# Designing a minibinder against a Thermus histidine kinase

The target is a histidine kinase from Thermus, possibly a single domain of it.

Target sequence: MKVGELMTKDPVTIPEEATLEEAARLLLQNRYGGLPAVDEKGRLKGVLQVEELLPRPENIPFSDVEAWQLFGEWVDEDALEEVYRRYQTTRVKEVMRKEVPRVHPEDPLGRALELLLTTDIRHLPVVDGEDRVVGILTRSDFLKLILKEV

Starting binder sequence: SSIERMIEYAKEFLALAKEWKGKDFTDPEVRKKMKEKLVSIAQRAMKEFPDEFEDIVLNALYIFLPPDEEREDYIEKFMKIVKKFIEELKKQL

The two are predicted to dock like this:
């Protein structure tokens, strides 16, 4: 079985020049844990994961504050104002993971699973011969092979 | 207890890995039988303890994907992962 047969095709992507606010909206709207970041031709420039958007949790006293759910954690008022300002002025390319592994649709699935198991990448981009994003693979996609949801 | 049930599942994964050693995975009937056993334990463990067994299930699935000449090395790595998991669980008893 090849990567192209299991991958999520034509995933939602985010321009590398987009703001973190725009990225957070896409992540929330689609319930994604991460997004491939692309240039104007759709070529892979990096991956933005939800963990890179979240405030540091050691300063959050409670976990059940719904007012903060867009970004996952409760923060004090001063920290929240700083997070909000940062989200409006910071670009995806400033925080994204730039040195990310990638695979091709014709690659064997073992190659993709090995990368998901041996690196900390959680959203493995699949690119074509021109480095354009054509898919994404996650650990959940491989779990579907066992759980028979596909 | 939940810890004891997790140890039971982990021991099932370990027993399966021991059974995989020395099997001829080029034989379709052997592969089918070994995969059916994996699916059975993986589905039960993931239903009850999804967060705790995700890594074990993915590493077990990987055994069916590498070139045949590398499979024995990966089985040994998988057994170490499961043994370490059992050891960590026993510390919580």
């Amino acid at each position: 079985m090849k990567v192209g047969e299991l991958m999520t095709k034509d995933p939602v992507t985010i321009p590398e020049e987009a703001t973190l606010e725009e990225a957070a909206r896409l992540l929330l709207q689609n319930r994604y844990g991460g997004l491939p970041a692309v240039d104007e031709k759709g070529r892979l420039k990096g991956v933005l994961q939800v963990e890179e958007l979240l405030p540091r949790p050691e300063n959050i006293p409670f976990s059940d504050v719904e007012a903060w759910q867009l970004f996952g954690e409760w923060v004090d008022e001063d920290a929240l104002e700083e997070v909000y300002r940062r989200y409006q002025t910071t670009r995806v390319k400033e925080v994204m993971r730039k040195e990310v592994p990638r695979v091709h649709p014709e690659d064997p699935l073992g190659r993709a699973l090995e990368l998901l198991l041996t690196t900390d990448i959680r959203h493995l981009p699949v690119v074509d011969g021109e480095d354009r994003v054509v898919g994404i693979l996650t650990r959940s996609d491989f779990l579907k092979l066992i759980l028979k949801e596909v | 207890s939940s810890i004891e049930r997790m140890i039971e599942y982990a021991k099932e994964f370990l027993a399966l890995a021991k059974e995989w050693k020395g099997k001829d995975f080029t034989d379709p009937e052997v592969r089918k039988k070994m995969k059916e056993k994996l699916v059975s334990i993986a589905q039960r463990a993931m239903k009850e303890f999804p967060d705790e067994f995700e890594d074990i299930v993915l590493n077990a699935l990987y055994i069916f994907l590498p070139p045949d000449e590398e499979r024995e090395d990966y089985i040994e790595k998988f057994m170490k992962i499961v043994k370490k998991f059992i050891e960590e669980l026993k510390k919580q008893l």

All structures and binding outcomes here are computed predictions, not measurements.

1. The binder replacements L38V+Q43F+Y62R are predicted to diminish binding sharply. In the starting design, L38 and Q43 on helix 2 rest against the target's I146 and L147, respectively, while Y62 on helix 3 covers target residues G110, L113 and E114. The variant cannot be placed reliably on the target, so its contacts are unknown and no single replacement can be blamed. The starting design remains the parent sequence.

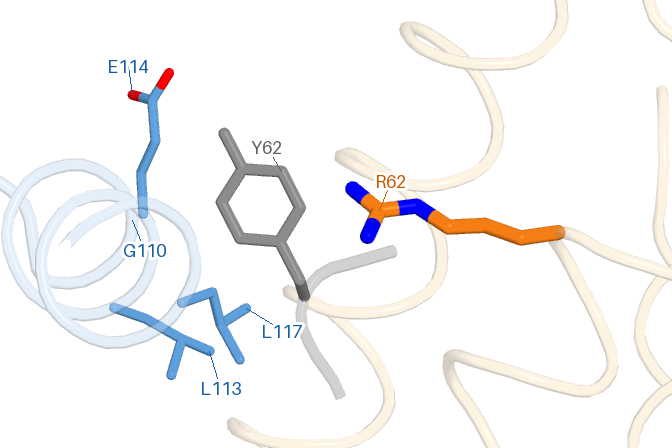
Y62R overlaid on the parent's pose near target G110, L113, E114 and L117, with the old side chain gray, the new one orange and target residues blue. Each close-up shows one of several predicted models, with close polar atoms joined by dashes; only those that persist from model to model count as bonds in the text.

2. With A42W+V57I, the modelled interface deteriorates. On helix 2, A42 only grazes the target's I146, whereas tryptophan reaches L143, I146 and L147. On helix 3, however, isoleucine makes less contact with I146 than V57 does, and the binder's M46 loses L143. The bulky ring may disturb the surrounding fit, despite a new salt bridge from binder K35 to target E149. Neither replacement is kept.

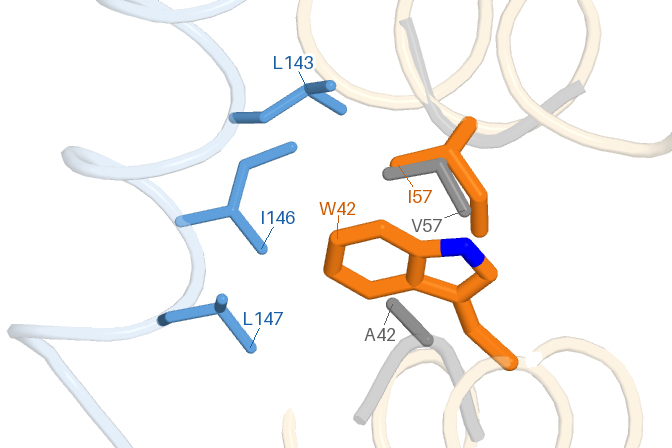
A42W+V57I beside target L143, I146 and L147.

3. Y62F alone is expected to give a weaker binder. Removing the hydroxyl leaves the ring against the target's G110, L113 and E114, so its own contacts do not explain the result. Nearby, binder L58 loses target F142 and binder L61 loses target L113, which may reflect a shift in how helix 3 sits. The parent sequence stands.

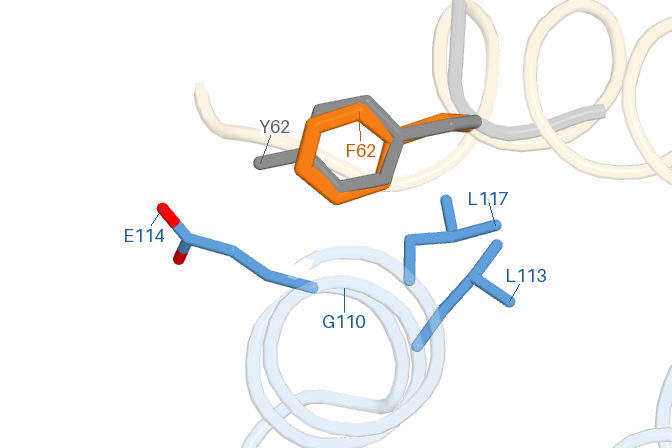
Y62F with target G110, L113, E114 and L117.

4. N59R+F85L is predicted to boost binding. Position 59 on helix 3 lies against the target's L117 as either asparagine or arginine, and position 85 on helix 4 has no lasting target contact in either form. Arginine's longer carbon chain may cover L117 better, or the leucine may adjust the binder's own packing, but the effects cannot be separated. Both replacements enter the parent sequence.

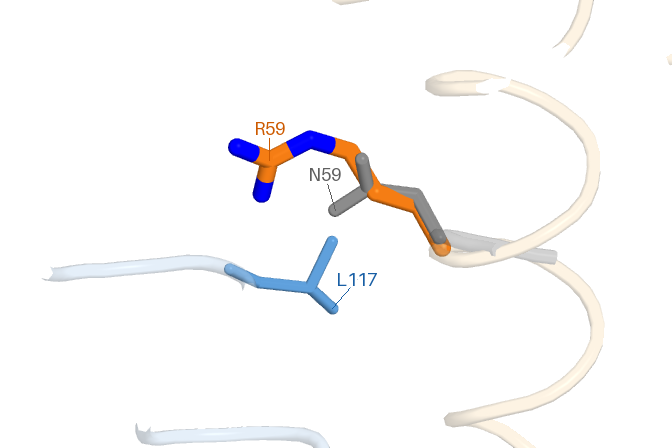
N59R next to target L117.

5. For A42L+L61I+L65P, predicted affinity decreases steeply. In the parent, A42 skims the target's I146 and L147, L61 on helix 3 meets L113, F142 and I146, and L65 in the following loop meets L109, G110 and L113. No dependable bound arrangement emerges for the variant. Proline restricts the backbone and could distort the loop, while leucine at 42 could crowd its neighbors. The set is dropped.

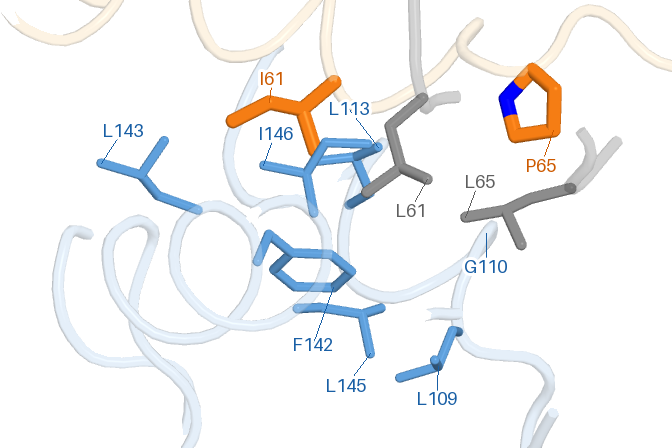
L61I+L65P among target residues including L109, G110, L113, F142 and I146.

6. E54N+L58V+L65K is predicted to be very harmful. On the parent's helix 3, E54 forms a salt bridge with the target's R139 and touches L143, while L58 nestles among L113, L117, R139, F142 and L143. The variant removes that negative charge, shortens the central leucine and puts a charge at the hydrophobic contact made by L65. Any of these could matter, but its placement is too uncertain to tell. The parent is unchanged.

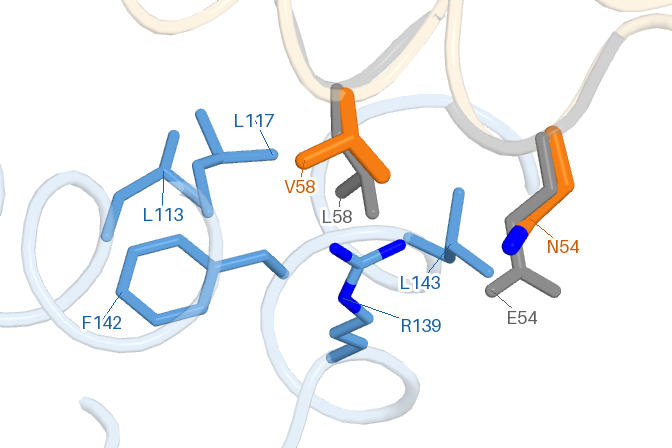
E54N+L58V superimposed on the parent's pose, with target L113, L117, R139, F142 and L143.

7. The L61V+Y62W variant is expected to be a weaker binder. Tryptophan keeps the tyrosine's target partners, adds L117 and forms a hydrogen bond to the G110 backbone. Yet the smaller valine no longer reaches the target's F142, which binder L58 also loses, and binder M46 parts from target L147. Poorer packing around F142 may outweigh what the larger ring adds. Neither replacement is carried forward.

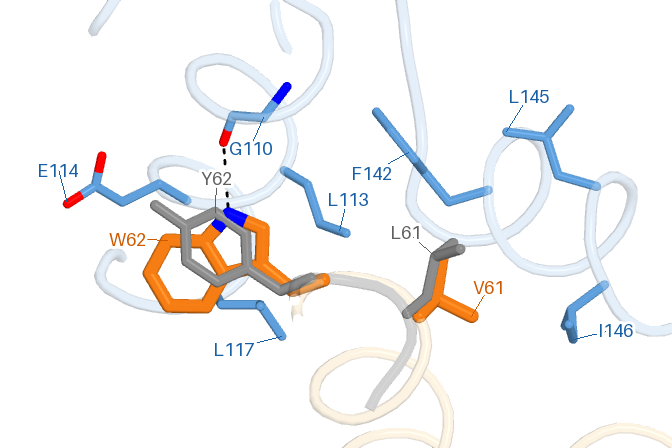
L61V+Y62W facing target residues including G110, L113, L117, F142 and I146.

8. With A17L+Q43K+M46L, the modelled interface deteriorates badly. Lysine at 43 still touches the target's L147, but leucine at 46, also on helix 2, only brushes L143 and L147, where methionine sits snugly. The salt bridge from binder E54 to target R139 also disappears. Position 17 on helix 1 has no consistent target contact, so any effect there probably acts through the binder's fold. The cause stays unresolved, and the variant is discarded.

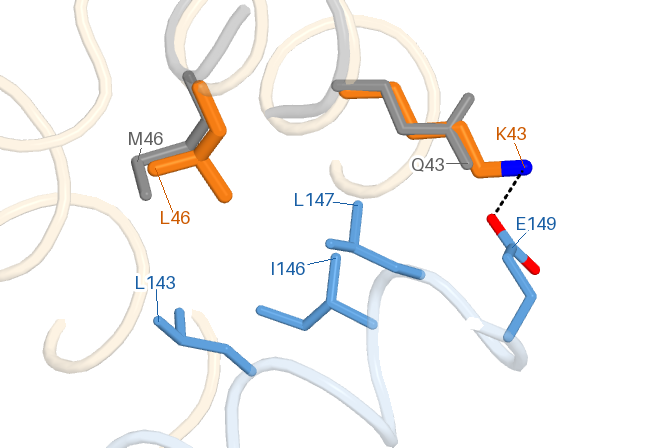
Q43K+M46L near target L143, I146, L147 and E149.

9. Q43M+L61I+Y62R is predicted to be helpful. Arginine at 62 lies against the target's G110 and L113 and hydrogen-bonds to the G110 backbone, although it comes near the similarly charged R111. Isoleucine at 61 trades target F142 for L143, and methionine at 43 makes only faint contact with L147. Elsewhere, binder K35 pairs with target E149, and the binder's L65 and P66 gain F142 and P108, respectively. Y62R and L61I both appeared in earlier, heavily disfavored variants, suggesting that their effects depend on the accompanying replacements, or that those were the problem. This becomes the parent sequence.

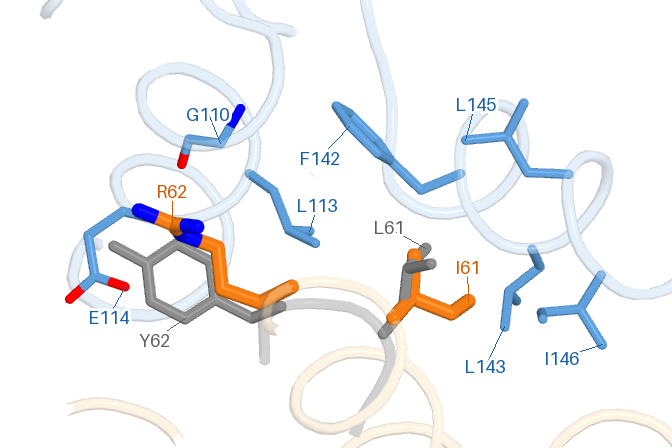
L61I+Y62R with target residues including G110, L113, F142, L143 and I146.

10. M43W+E54F+R59S is predicted to diminish binding greatly. Phenylalanine at 54 still touches the target's R139 and L143 but cannot form a salt bridge. Serine at 59 hardly reaches L117, and tryptophan at 43 finds no stable partner. Binder L58 also loses target L143. A new salt bridge from binder R62 to target E114 apparently cannot offset the lost charge pair and thinner packing, so the parent is retained.

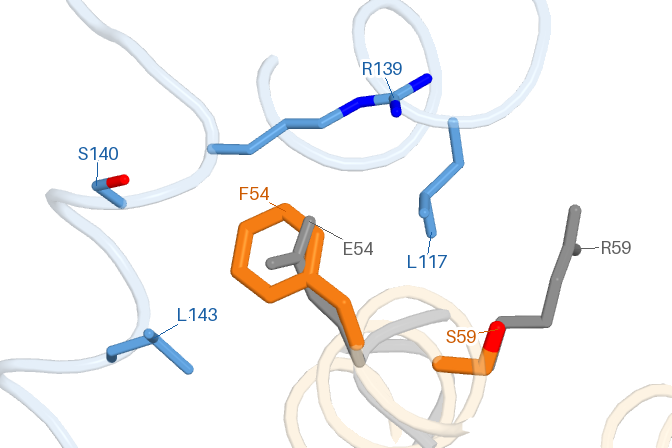
E54F+R59S beside target L117, R139, S140 and L143.

11. A42R+L58K+I61V is expected to make a far weaker binder. The parent's L58 contacts the target's L113, L117, R139 and L143, with I61 on L113, L143 and I146 and A42 just reaching I146. Lysine at 58 would put a positive charge among leucines and next to an arginine, a plausibly costly combination. That remains an inference, since the replacements come together and yield no trustworthy bound structure. None is kept.

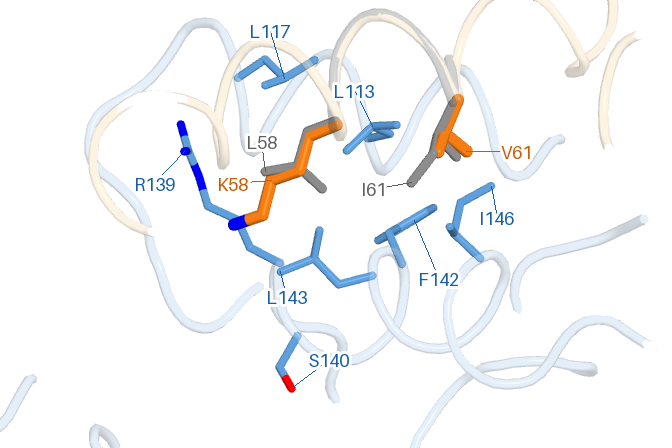
L58K+I61V overlaid on the parent's pose, with target residues including L113, L117, R139, L143 and I146.

12. With V39D, predicted affinity increases. Valine at this helix 2 position touches the target's I146, while aspartate also reaches L147 and hydrogen-bonds to its backbone. Binder K35 exchanges its E149 salt bridge for hydrogen bonds to the target backbone at L145 and K148, and binder R31 bonds to the backbone of V150. These polar side chains seem to secure the target's C-terminal tail, outweighing the contacts that binder I61 loses with L113 and I146. V39D joins the parent sequence.

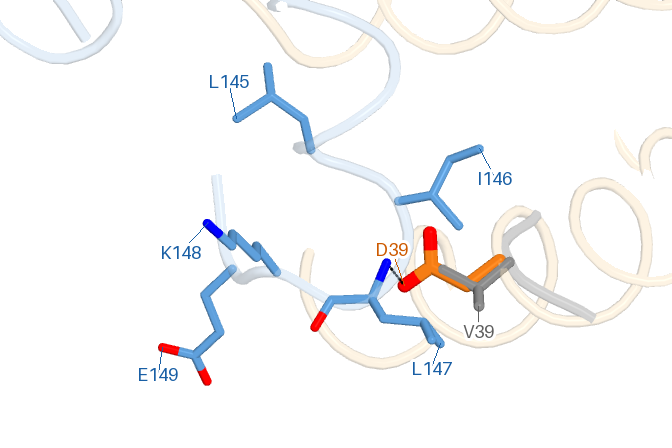
V39D alongside target residues L145 through E149.

13. M46F+Y74F is predicted to be harmless, with no clear benefit. Phenylalanine at 46 keeps the target's L143 and adds L147. On helix 4, position 74 rests against the target's E114 with or without its hydroxyl. Other contacts appear, including binder I61 with target I146, but the extra packing does not translate into a better prediction. The parent stays as it is.

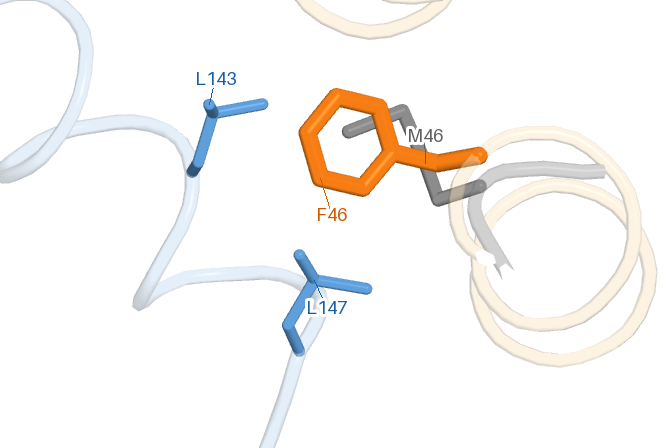
M46F against target L143 and L147.

14. L58F causes the modelled interface to deteriorate severely. The ring retains the target's R139, F142 and L143 but gives up L113 and L117, so it no longer bridges the target helices as leucine does. The binder's A42 also loses I146, and its M46 and E54 lose L143. This isolated replacement suggests that the site demands a particular shape as well as hydrophobicity. Leucine stays.

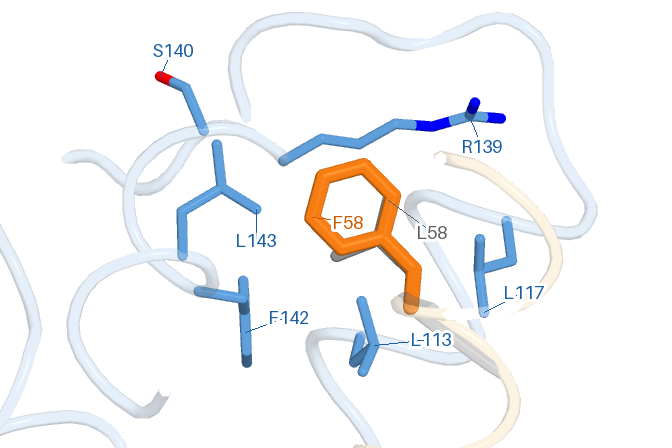
L58F amid target L113, L117, R139, S140, F142 and L143.

15. D39E+E70Q leaves predicted affinity about the same. Glutamate at 39 touches the target's I146 but lacks the hydrogen bond to L147, and the backbone bonds from binder R31 and K35 vanish too. Glutamine at 70, on helix 4, gives up a salt bridge to target R111. New packing by binder K35 and L38 on I146, and by M46 on L147, may compensate. The variant is not adopted.

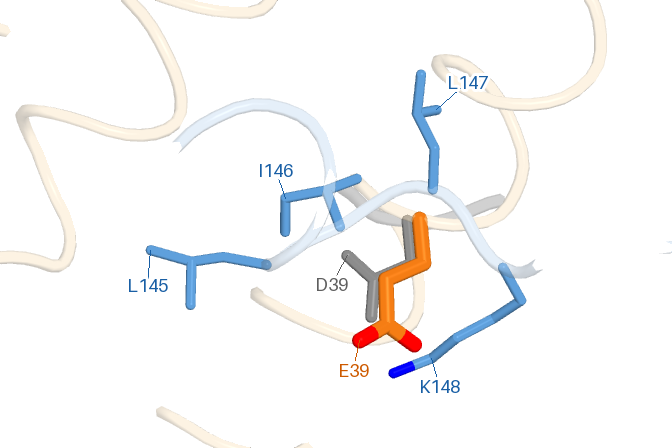
D39E near target L145, I146, L147 and K148.

16. M46R is predicted to be neutral for binding. Arginine lies against the target's L143 just as methionine does, presumably using the carbon portion of its side chain, and binder I61 regains target I146. Position 46 therefore seems able to accommodate a charge on a long, flexible side chain. The parent keeps its methionine.

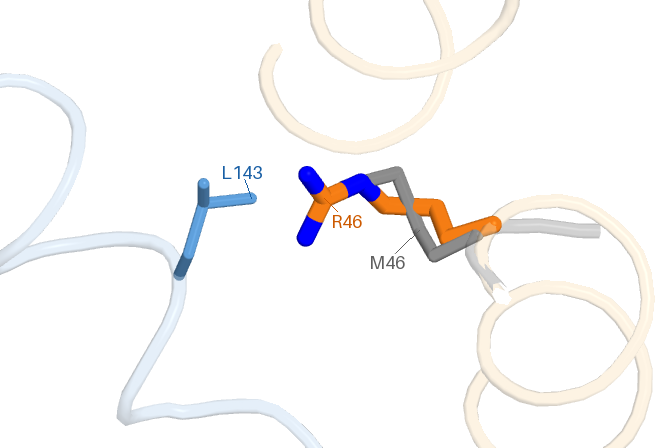
M46R next to target L143.

The best design is variant 12, which carries V39D+Q43M+N59R+L61I+Y62R+F85L relative to the start. It is expected to be a much stronger binder than the starting design, and its interface is modelled with confidence.

Final binder sequence: SSIERMIEYAKEFLALAKEWKGKDFTDPEVRKKMKEKLDSIAMRAMKEFPDEFEDIVLRAIRIFLPPDEEREDYIEKFMKIVKKLIEELKKQL

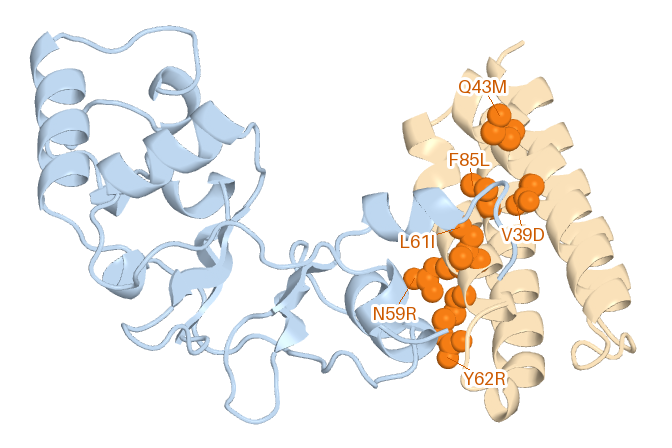
The whole final complex, with the target pale blue, the binder pale orange and side chains that differ from the start as orange spheres.

Against this target, the predictions favor a helix centered on leucine at binder position 58, spanning the target's L113, L117, F142 and L143. Beside it, the binder's acidic E54 and D55 pair with target R139, while its aliphatic V57, I61 and L65 extend the hydrophobic contact. Arginines at binder positions 59 and 62 fit against target L117 and G110, respectively, though each arrives with other replacements and cannot take sole credit.

On binder helix 2, aspartate at 39 gives the only predicted gain traceable to a single replacement, engaging the backbone of the target's tail together with R31 and K35. Those bonds appear replaceable, since a variant with glutamate there fares similarly without them. Position 46 accepts methionine, phenylalanine or arginine against target L143.

The predictions argue most directly against phenylalanine at binder position 58, or in place of tyrosine at 62. Combined replacements also suggest, less certainly, avoiding a shorter or charged residue at 58, loss of the acid at 54, larger side chains at 42, and proline or lysine at 65.